Student: This site mixes greasy side chains with charged ones. How can a binder cover the first kind without stranding the second away from water? The target is a bacterial YkgJ family cysteine cluster protein.

Target sequence: MSEHPDVTASKINRAKAIEIIPIKLKIQEENLFDKVIKSKSNLTKKLVNLYGFMGEVSGSFSHLTPCEKGCSHCCDIRVDVSKIELSLIKSKARKAYNNATKDLVIGEPCPFLKNNSCSIYEVRPFLCRRHQVFTPSNELCINNDELGQELLSFSEIERSYMYILSESDSEKPKDIREYFQNGN

Starting minibinder: DFREWLKELRRDEFDEDDLERFVNFVEYFMSMRRRSGEEDEITDEEWRELLRMFMEILKLKKRKKNQ

Co-folded model of the target and the binder:
Amino acid sequence: MSEHPDVTASKINRAKAIEIIPIKLKIQEENLFDKVIKSKSNLTKKLVNLYGFMGEVSGSFSHLTPCEKGCSHCCDIRVDVSKIELSLIKSKARKAYNNATKDLVIGEPCPFLKNNSCSIYEVRPFLCRRHQVFTPSNELCINNDELGQELLSFSEIERSYMYILSESDSEKPKDIREYFQNGN
Amino acid sequence: DFREWLKELRRDEFDEDDLERFVNFVEYFMSMRRRSGEEDEITDEEWRELLRMFMEILKLKKRKKNQ
Repeated sequence: MSEHPDVTASKINRAKAIEIIPIKLKIQEENLFDKVIKSKSNLTKKLVNLYGFMGEVSGSFSHLTPCEKGCSHCCDIRVDVSKIELSLIKSKARKAYNNATKDLVIGEPCPFLKNNSCSIYEVRPFLCRRHQVFTPSNELCINNDELGQELLSFSEIERSYMYILSESDSEKPKDIREYFQNGN
Repeated sequence: DFREWLKELRRDEFDEDDLERFVNFVEYFMSMRRRSGEEDEITDEEWRELLRMFMEILKLKKRKKNQ
């Protein structure tokens, strides 16, 4: 079987995205882990700063991806969330936190998906920010097709996140739906 | 191979809390792999990098405690 045209296009767009990332951001990413471990900021501030940097990187290639606020097609897949990230959602998006849909399982929409939009978009956890597709449209996403799902892996971003997680002494991450089950 | 190296780690270098944290560390890496659509198991090189990162974090934690 020949490869779906959108999958072929997604590989080209991914390569283009990596190429067009501003050199300033590439240098910043190379030094990110050292900056994070040397910083005197508390862990929550380090996490917020990491989210901000991830947003700068993804913003530089946003025209090559169908992913945007209001797109919800990938919100039914597993997304592990750390306790420190959950606490940030609780503190920064209290109303959305209190309105999270309960008793969902993987395969059903995210607890924070409301009216086809993420109600916690500004404080989305790490994996939601890391998830990118580079297909020309979200057509493959609609079918939950794994085709065209590409993660940009930036080793220093991942190292920094894992450092923050380890320093928080959080219990192991678990799917976001597990935090919103009745009887707990 | 990395699995044999891990078996050689002494318990006085890793307490039970450190082992639990390492398991959590590995689980989050695995979660990121599943989300990427990657189906491969953790390679020996990835295990070594995971342990390197974790051990660096432990050293930093111990240094901060001594200050």

Tutor: It needs nonpolar surfaces that fit, and partners for any polar groups it buries. The binder approaches with its second and third helices. All the structures here, and all verdicts on whether binding rises, falls or holds, are computed rather than measured.

Student: The first trial makes p.Arg35His and p.Glu56Thr in the binder. Arg35 lies against target Ile77, Val79, Leu127 and His131 and hydrogen-bonds to the target backbone, while Glu56 pairs with target Arg159. What happens?

Tutor: The modelled interface improves greatly, making this the baseline. His35 rests on Leu127 and His131, Thr56 loses the salt bridge, and binder Ser36 gains a hydrogen bond to target Arg130. A compact, mostly neutral ring may suit this arginine-flanked spot, though the two changes share the credit.

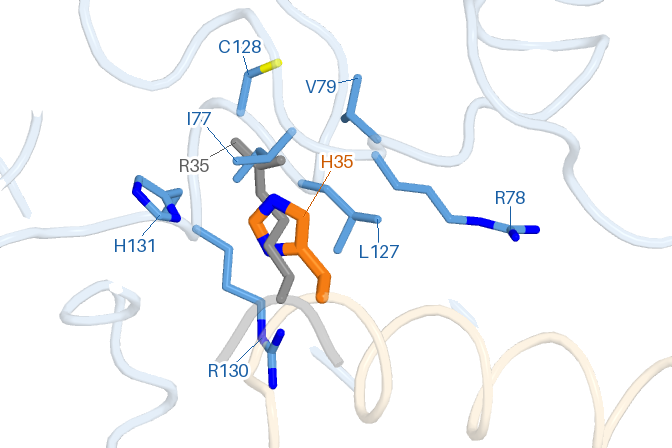
The change p.Arg35His near target Leu127, Arg130 and His131, with the old side chain gray, the new one orange and target residues blue. Here and below, any dashes link polar atoms that lie close in one sampled model; the text follows the consensus of the predictions, so the two can differ.

Student: What about p.Glu46Val and p.Lys61Asn in helix 3? Glu46 touches target Phe154, and Lys61 grazes target Glu167.

Tutor: The prediction is about level, so the baseline stays. Val46 still meets Phe154 and Asn61 hydrogen-bonds to Glu167, but binder Tyr28 and Met53 lose target Met162. Gains and losses may cancel.

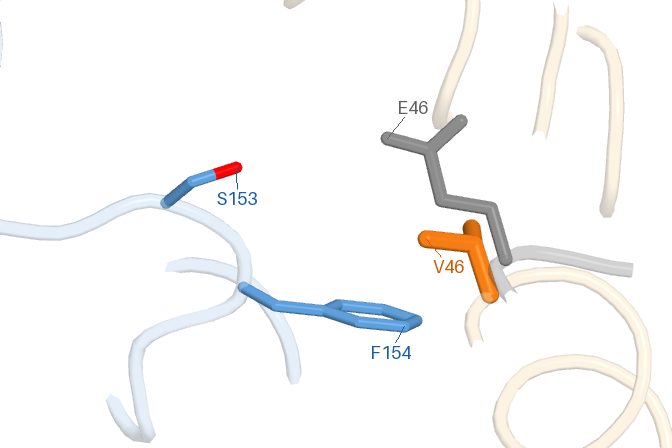
The change p.Glu46Val beside target Ser153 and Phe154.

Student: Take p.Tyr28Ala and p.Lys64Leu. Tyr28 covers target Met162, Leu165, Ser166 and Pro173 and makes two backbone hydrogen bonds; Lys64 brushes target Ile37 and Tyr163.

Tutor: This comes out ahead in the prediction and becomes the baseline. Ala28 keeps Met162 and Leu165, and Leu64 leans on target Lys38. The binder shifts, bringing its Phe25 onto target Tyr163 and its His35 onto Arg130. Less bulk at 28 may let helix 2 settle differently, and leucine avoids putting a positive charge near Lys38.

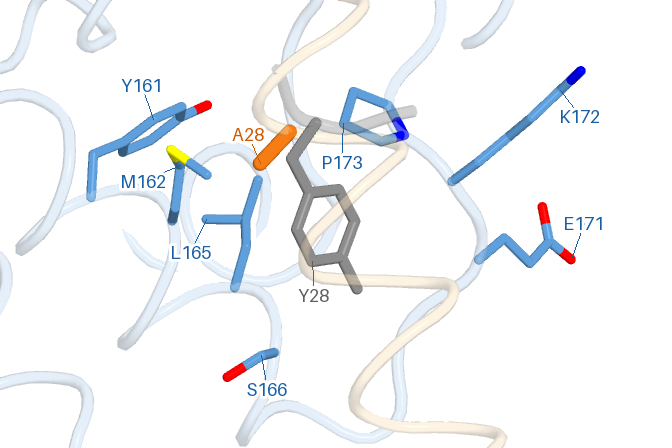
The change p.Tyr28Ala facing target Met162, Leu165 and Pro173.

Student: And p.Ala28Phe with p.His35Gln? Ala28 sits on target Met162 and Leu165, and His35 now hydrogen-bonds to both Arg130 and His131.

Tutor: That variant is much less likely to bind, by the model. Phe28 reaches target Phe126, Leu127 and Tyr161, but binder Phe25 and Phe29 lose contacts. Gln35 bonds to Arg130 and the Leu127 backbone, giving up the bond to His131. The large ring may pry its neighbours away, though either change could be responsible.

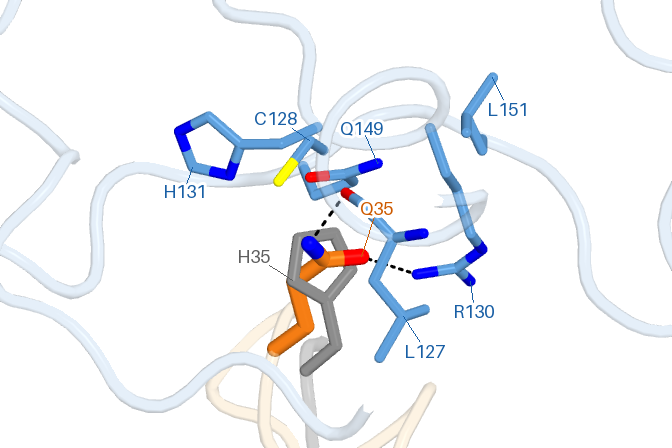
The change p.His35Gln among target Leu127, Arg130 and His131.

Student: How do p.Met30Arg and p.Met53Phe fare? Met30 has no lasting target contact, and Met53 lies against target Arg159.

Tutor: The modelled interface is essentially unchanged, and neither is kept. Arg30 finds no partner, while Phe53 adds target Phe33 to its Arg159 contact. The contacts don't explain why that brings no gain.

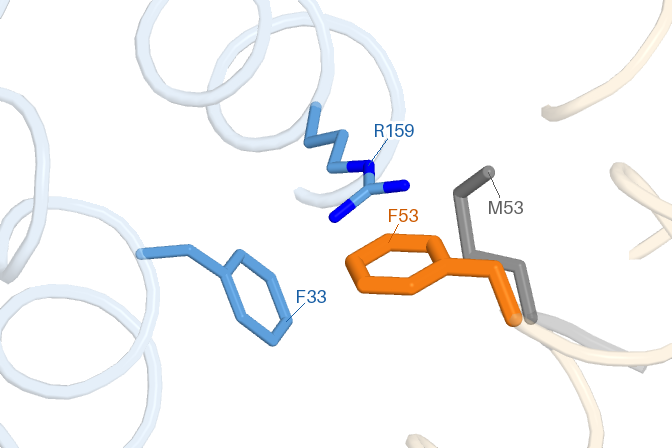
The change p.Met53Phe beside target Phe33 and Arg159.

Student: Consider p.Arg21Tyr and p.Leu64Ile. Arg21 touches target Ser166 and forms a salt bridge with Glu167; Leu64 rests on target Lys38.

Tutor: They come out far behind in the prediction. Tyr21 only skims Ser166, and Ile64 only skims Ile37. Losing the charge pair probably matters, and isoleucine's branch near the backbone may fit less well.

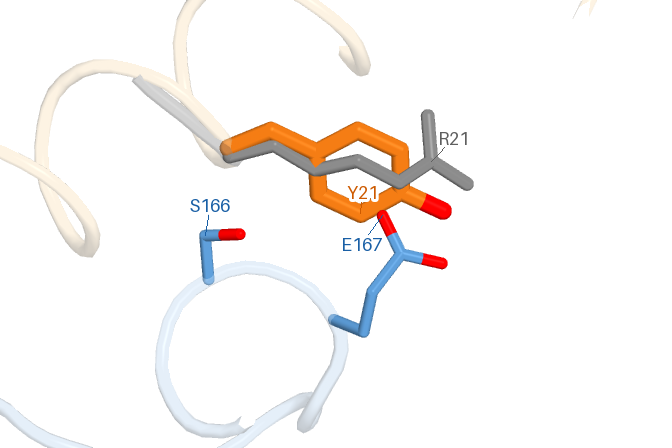
The change p.Arg21Tyr near target Ser166 and Glu167.

Student: What of p.Met32Lys and p.Leu60Tyr? Met32 nestles among target Phe126, Arg130, Glu158 and Met162, and Leu60 meets target Ile37 and Lys38.

Tutor: Binding becomes far less likely, by the model, which cannot place the binder with confidence. There are no reliable new contacts to read. Burying a charge in this partly greasy pocket could be costly despite Glu158, but the tyrosine may contribute too.

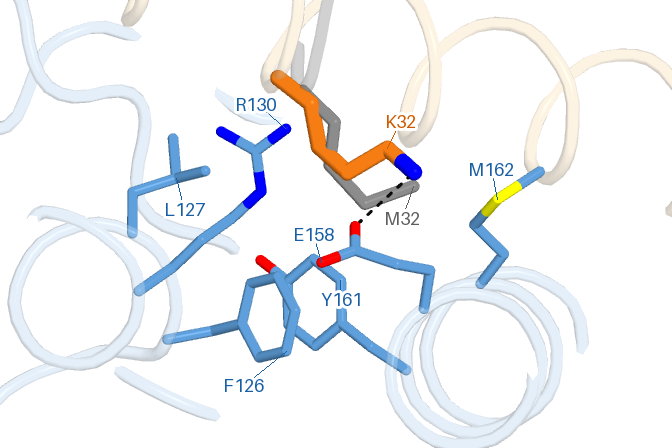
The change p.Met32Lys with target Phe126, Arg130, Glu158 and Met162.

Student: Suppose we make p.Phe25Val and p.His35Ser. Phe25 spans target Met162, Tyr163 and Ser166, while His35 engages Leu127, Arg130 and His131.

Tutor: The modelled interface deteriorates sharply. Val25 hardly reaches Met162 and Ser166, and Ser35 retains only Leu127. Both seem too short for their places, and new contacts elsewhere with target Phe154 don't compensate.

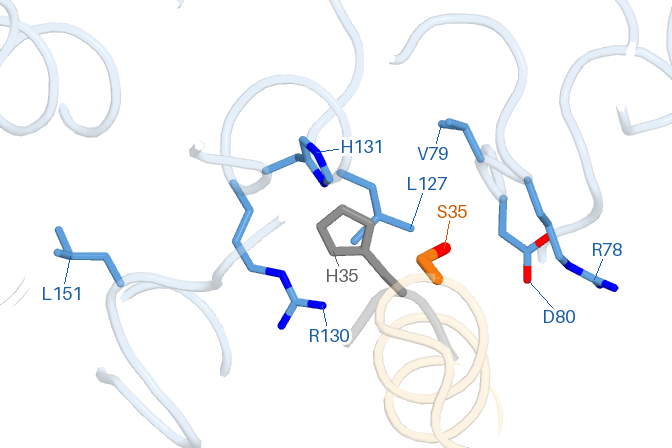
The change p.His35Ser near target Leu127, Arg130 and His131.

Student: How about p.Ala28Ile and p.Ser31Tyr? Ala28 touches target Met162 and Leu165, and Ser31 hydrogen-bonds to target Asp80.

Tutor: The prediction puts this well behind. Ile28 adds Ser166, and Tyr31 spreads over Tyr161, Leu165 and Pro173, trading the Asp80 hydrogen bond for one to Tyr161. Binder Arg21 loses its salt bridge. Extra bulk seems to disturb the helix's seating even as it adds contacts.

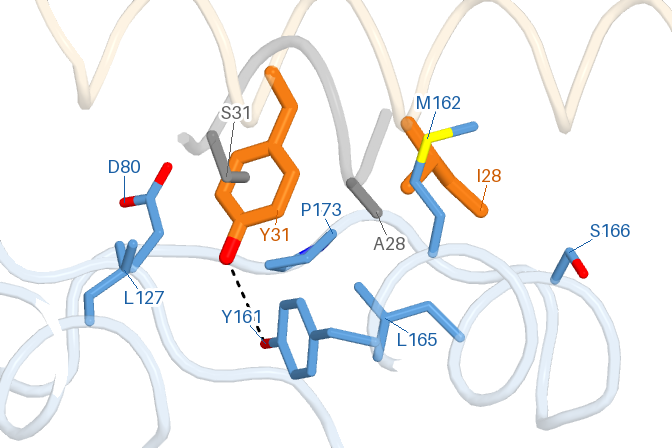
The changes p.Ser31Tyr and p.Ala28Ile against target Asp80, Tyr161, Met162 and Leu165.

Student: Now pair p.Met32Lys with p.Arg34Lys. Met32 occupies the pocket by target Phe126, and Arg34 forms a salt bridge with target Asp80, close to the like-charged Arg78.

Tutor: This is far less likely to bind, by the model, and no trustworthy placement emerges. Lys32 is common to both unplaceable variants, and the change at 34 conserves charge, so suspicion falls on lysine in the pocket.

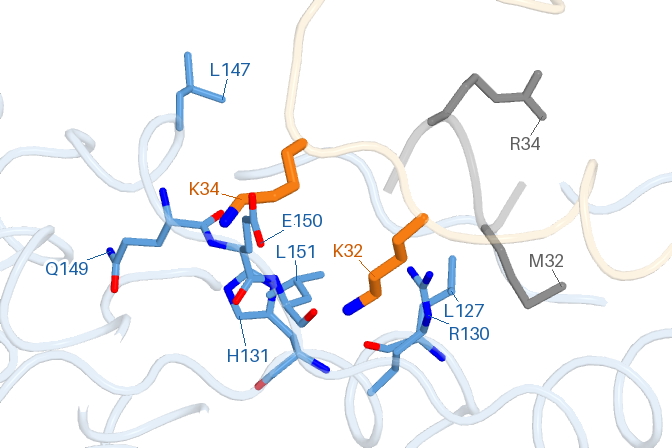
The changes p.Met32Lys and p.Arg34Lys, with the variant laid onto the earlier design's pose near target Leu127, Arg130 and His131.

Student: What follows from p.Phe25Met and p.His35Tyr? Phe25 covers target Met162, Tyr163 and Ser166; His35 bonds to Arg130 and His131.

Tutor: The pair comes out behind in the prediction. Met25 makes only glancing contact. Tyr35 reaches Ile77 and keeps the His131 bond but loses Arg130, as does the backbone of binder Met32. Tyrosine may be too long to serve both partners, and methionine lacks the ring's broad face.

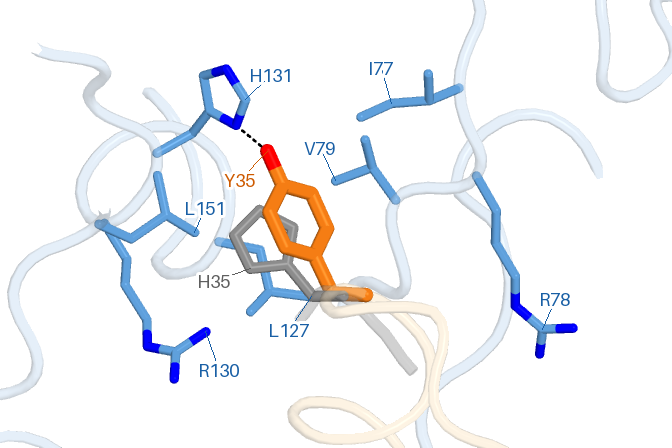
The change p.His35Tyr among target Ile77, Leu127, Arg130 and His131.

Student: And p.Met32Gly with p.Arg34Tyr? Met32 fills its pocket and bonds through its backbone to target Arg130, while Arg34 pairs with Asp80.

Tutor: Here the modelled interface deteriorates severely. The binder sits in a different pose, where neither new residue holds a target contact. Emptying the pocket and removing the salt bridge probably costs two anchors, and glycine can also loosen a helix.

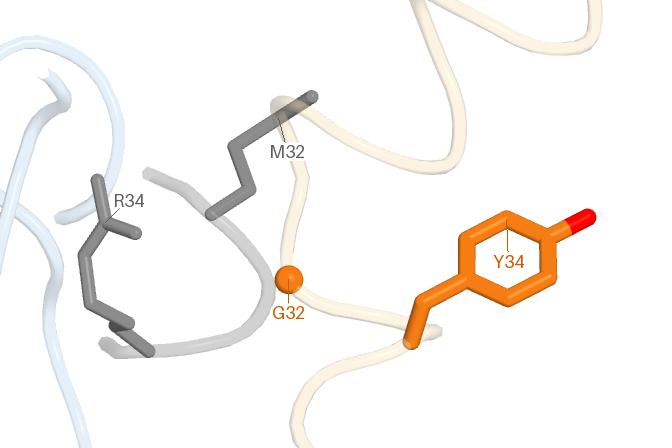
The changes p.Met32Gly and p.Arg34Tyr, with the old binder laid onto the new pose and no target residue close enough to draw.

Student: Take p.Ser31Asn and p.Lys61Trp. Ser31 hydrogen-bonds to target Asp80, and Lys61 now has a salt bridge with target Glu167.

Tutor: By the model, binding is much less likely. Asn31 touches Asp80 without the hydrogen bond, Trp61 replaces the salt bridge with a hydrogen bond, and binder Leu64 loses Lys38. Both target acids seem less well served, although asparagine at 61 made little difference in a pair on an earlier baseline.

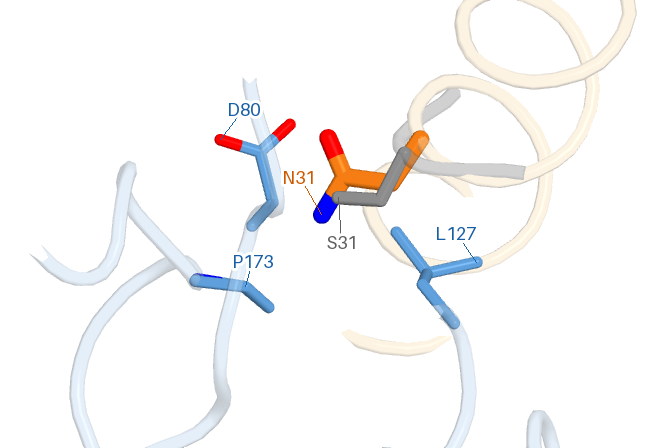
The change p.Ser31Asn near target Asp80, Leu127 and Pro173.

Student: What do p.Phe25His and p.Leu64Ala do? Phe25 lies across target Met162, Tyr163 and Ser166, and Leu64 against target Lys38.

Tutor: They fall far behind in the prediction. His25 keeps only Met162, and Ala64 has no lasting contact. Each change gives up nonpolar surface, which probably explains the loss.

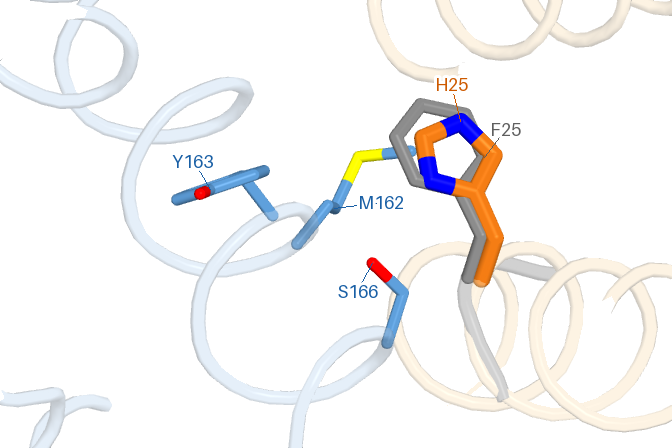
The change p.Phe25His facing target Met162, Tyr163 and Ser166.

Student: Consider p.Met32Leu and p.Thr56Glu. Met32 touches target Phe126, Arg130, Glu158 and Met162, while Thr56 has no steady partner.

Tutor: The modelled interface improves, and both changes enter the baseline. Leu32 keeps those contacts and adds target Tyr161. The restored Glu56 makes no steady contact, so leucine's fit is the likelier cause, though it isn't isolated.

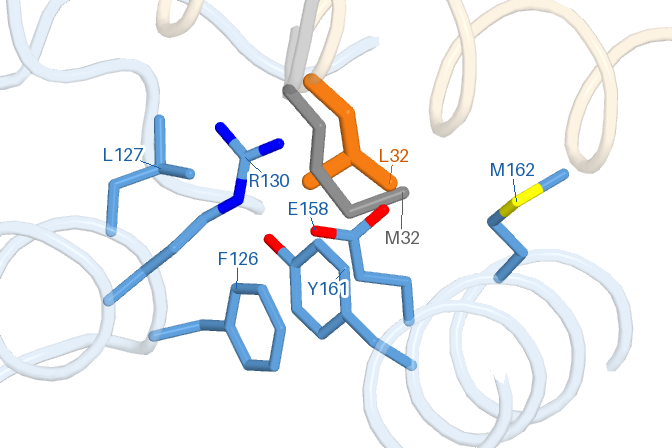
The change p.Met32Leu among target Phe126, Arg130, Glu158, Tyr161 and Met162.

Student: How about p.Arg33Lys with p.Met53Phe? Binder Arg33 has no lasting contact, and Met53 now just brushes target Arg159.

Tutor: This is more likely to bind, by the model, and becomes the baseline. Lys33 stays unengaged, while Phe53 meets target Phe33 and Arg159. The ring may restore packing that had slackened. It brought no gain earlier, so the background or the accompanying change seems to matter.

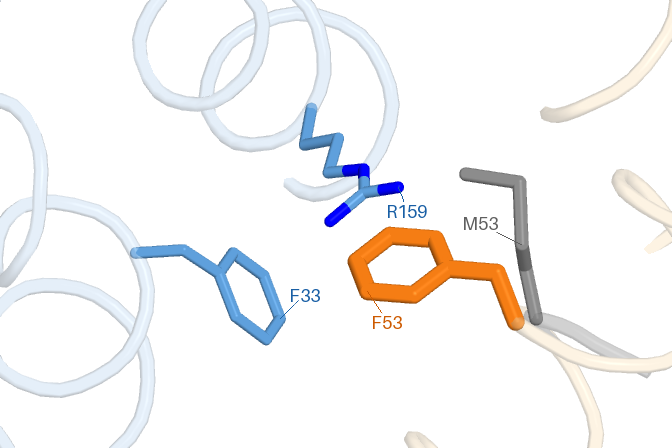
The change p.Met53Phe with target Phe33 and Arg159.

Student: What about p.Arg21Lys and p.Leu32Gln? Arg21 pairs with target Glu167, and Leu32 sits among Phe126, Arg130, Glu158, Tyr161 and Met162.

Tutor: The prediction places it behind. Lys21 preserves the salt bridge, but Gln32 no longer lies against Met162 or Arg130, though the backbone bond survives. A polar amide probably suits this pocket less than leucine does.

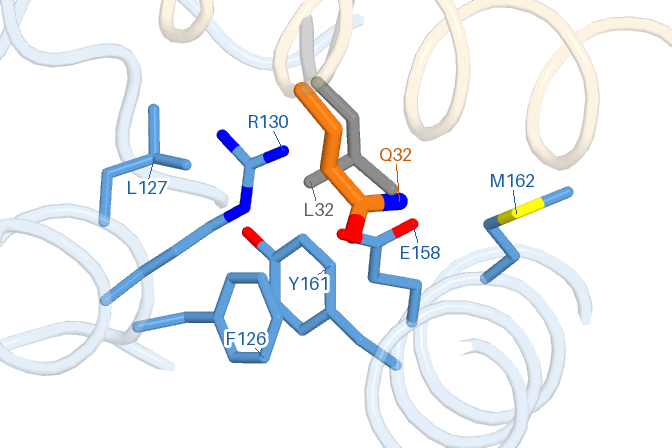
The change p.Leu32Gln among target Phe126, Glu158, Tyr161 and Met162.

Student: And p.Phe29Asp with p.Leu60Trp? Phe29 touches target Met162, and Leu60 touches target Ile37.

Tutor: The modelled interface deteriorates. Asp29 still meets Met162, putting a charge against a greasy side chain. Trp60 covers Ile37 and Lys38, but binder Leu64 loses both, suggesting that the big ring crowds out its neighbour.

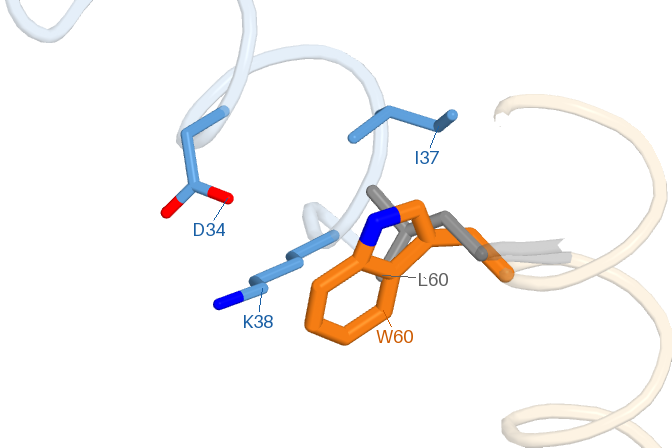
The change p.Leu60Trp beside target Asp34, Ile37 and Lys38.

Student: Which design is best overall?

Tutor: The one carrying p.Tyr28Ala, p.Met32Leu, p.Arg33Lys, p.Arg35His, p.Met53Phe and p.Lys64Leu. It comes out far ahead of the start in the prediction, with a confidently modelled interface.

Its sequence: DFREWLKELRRDEFDEDDLERFVNFVEAFMSLKRHSGEEDEITDEEWRELLRFFMEILKLKKRLKNQ

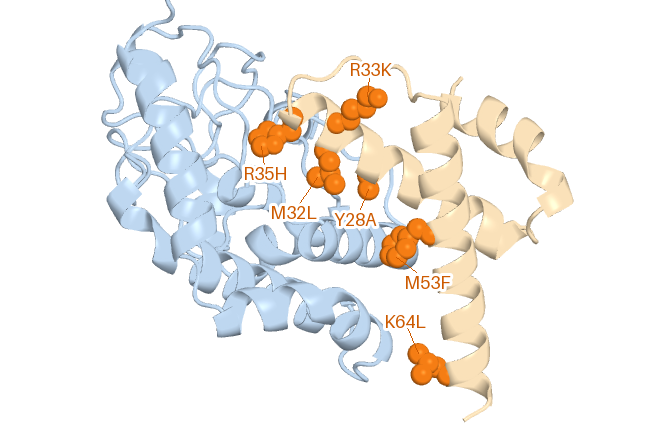
The whole final complex, with the target pale blue, the binder pale orange and side chains that differ from the start shown as orange spheres.

Student: So what does this target want from a binder?

Tutor: On helix 2, the predictions favor leucine at 32 in the pocket lined by target Phe126, Tyr161 and Met162, phenylalanines at 25 and 29 over Met162, and a small residue at 28. Around that core, they favor His35 bonding to target Arg130 and His131, Ser31 and Arg34 meeting Asp80, and positive side chains at 21 and 61 for Glu167. On helix 3, they favor Phe53 and Ile57 against target Phe33, and leucines at 60 and 64 along Ile37.

Since the changes came in pairs, each preference is an inference. With that caution, the predictions argue against charge, polarity or an empty space at 32, bulk at 28, 31 or 60, and giving up Phe25 or His35.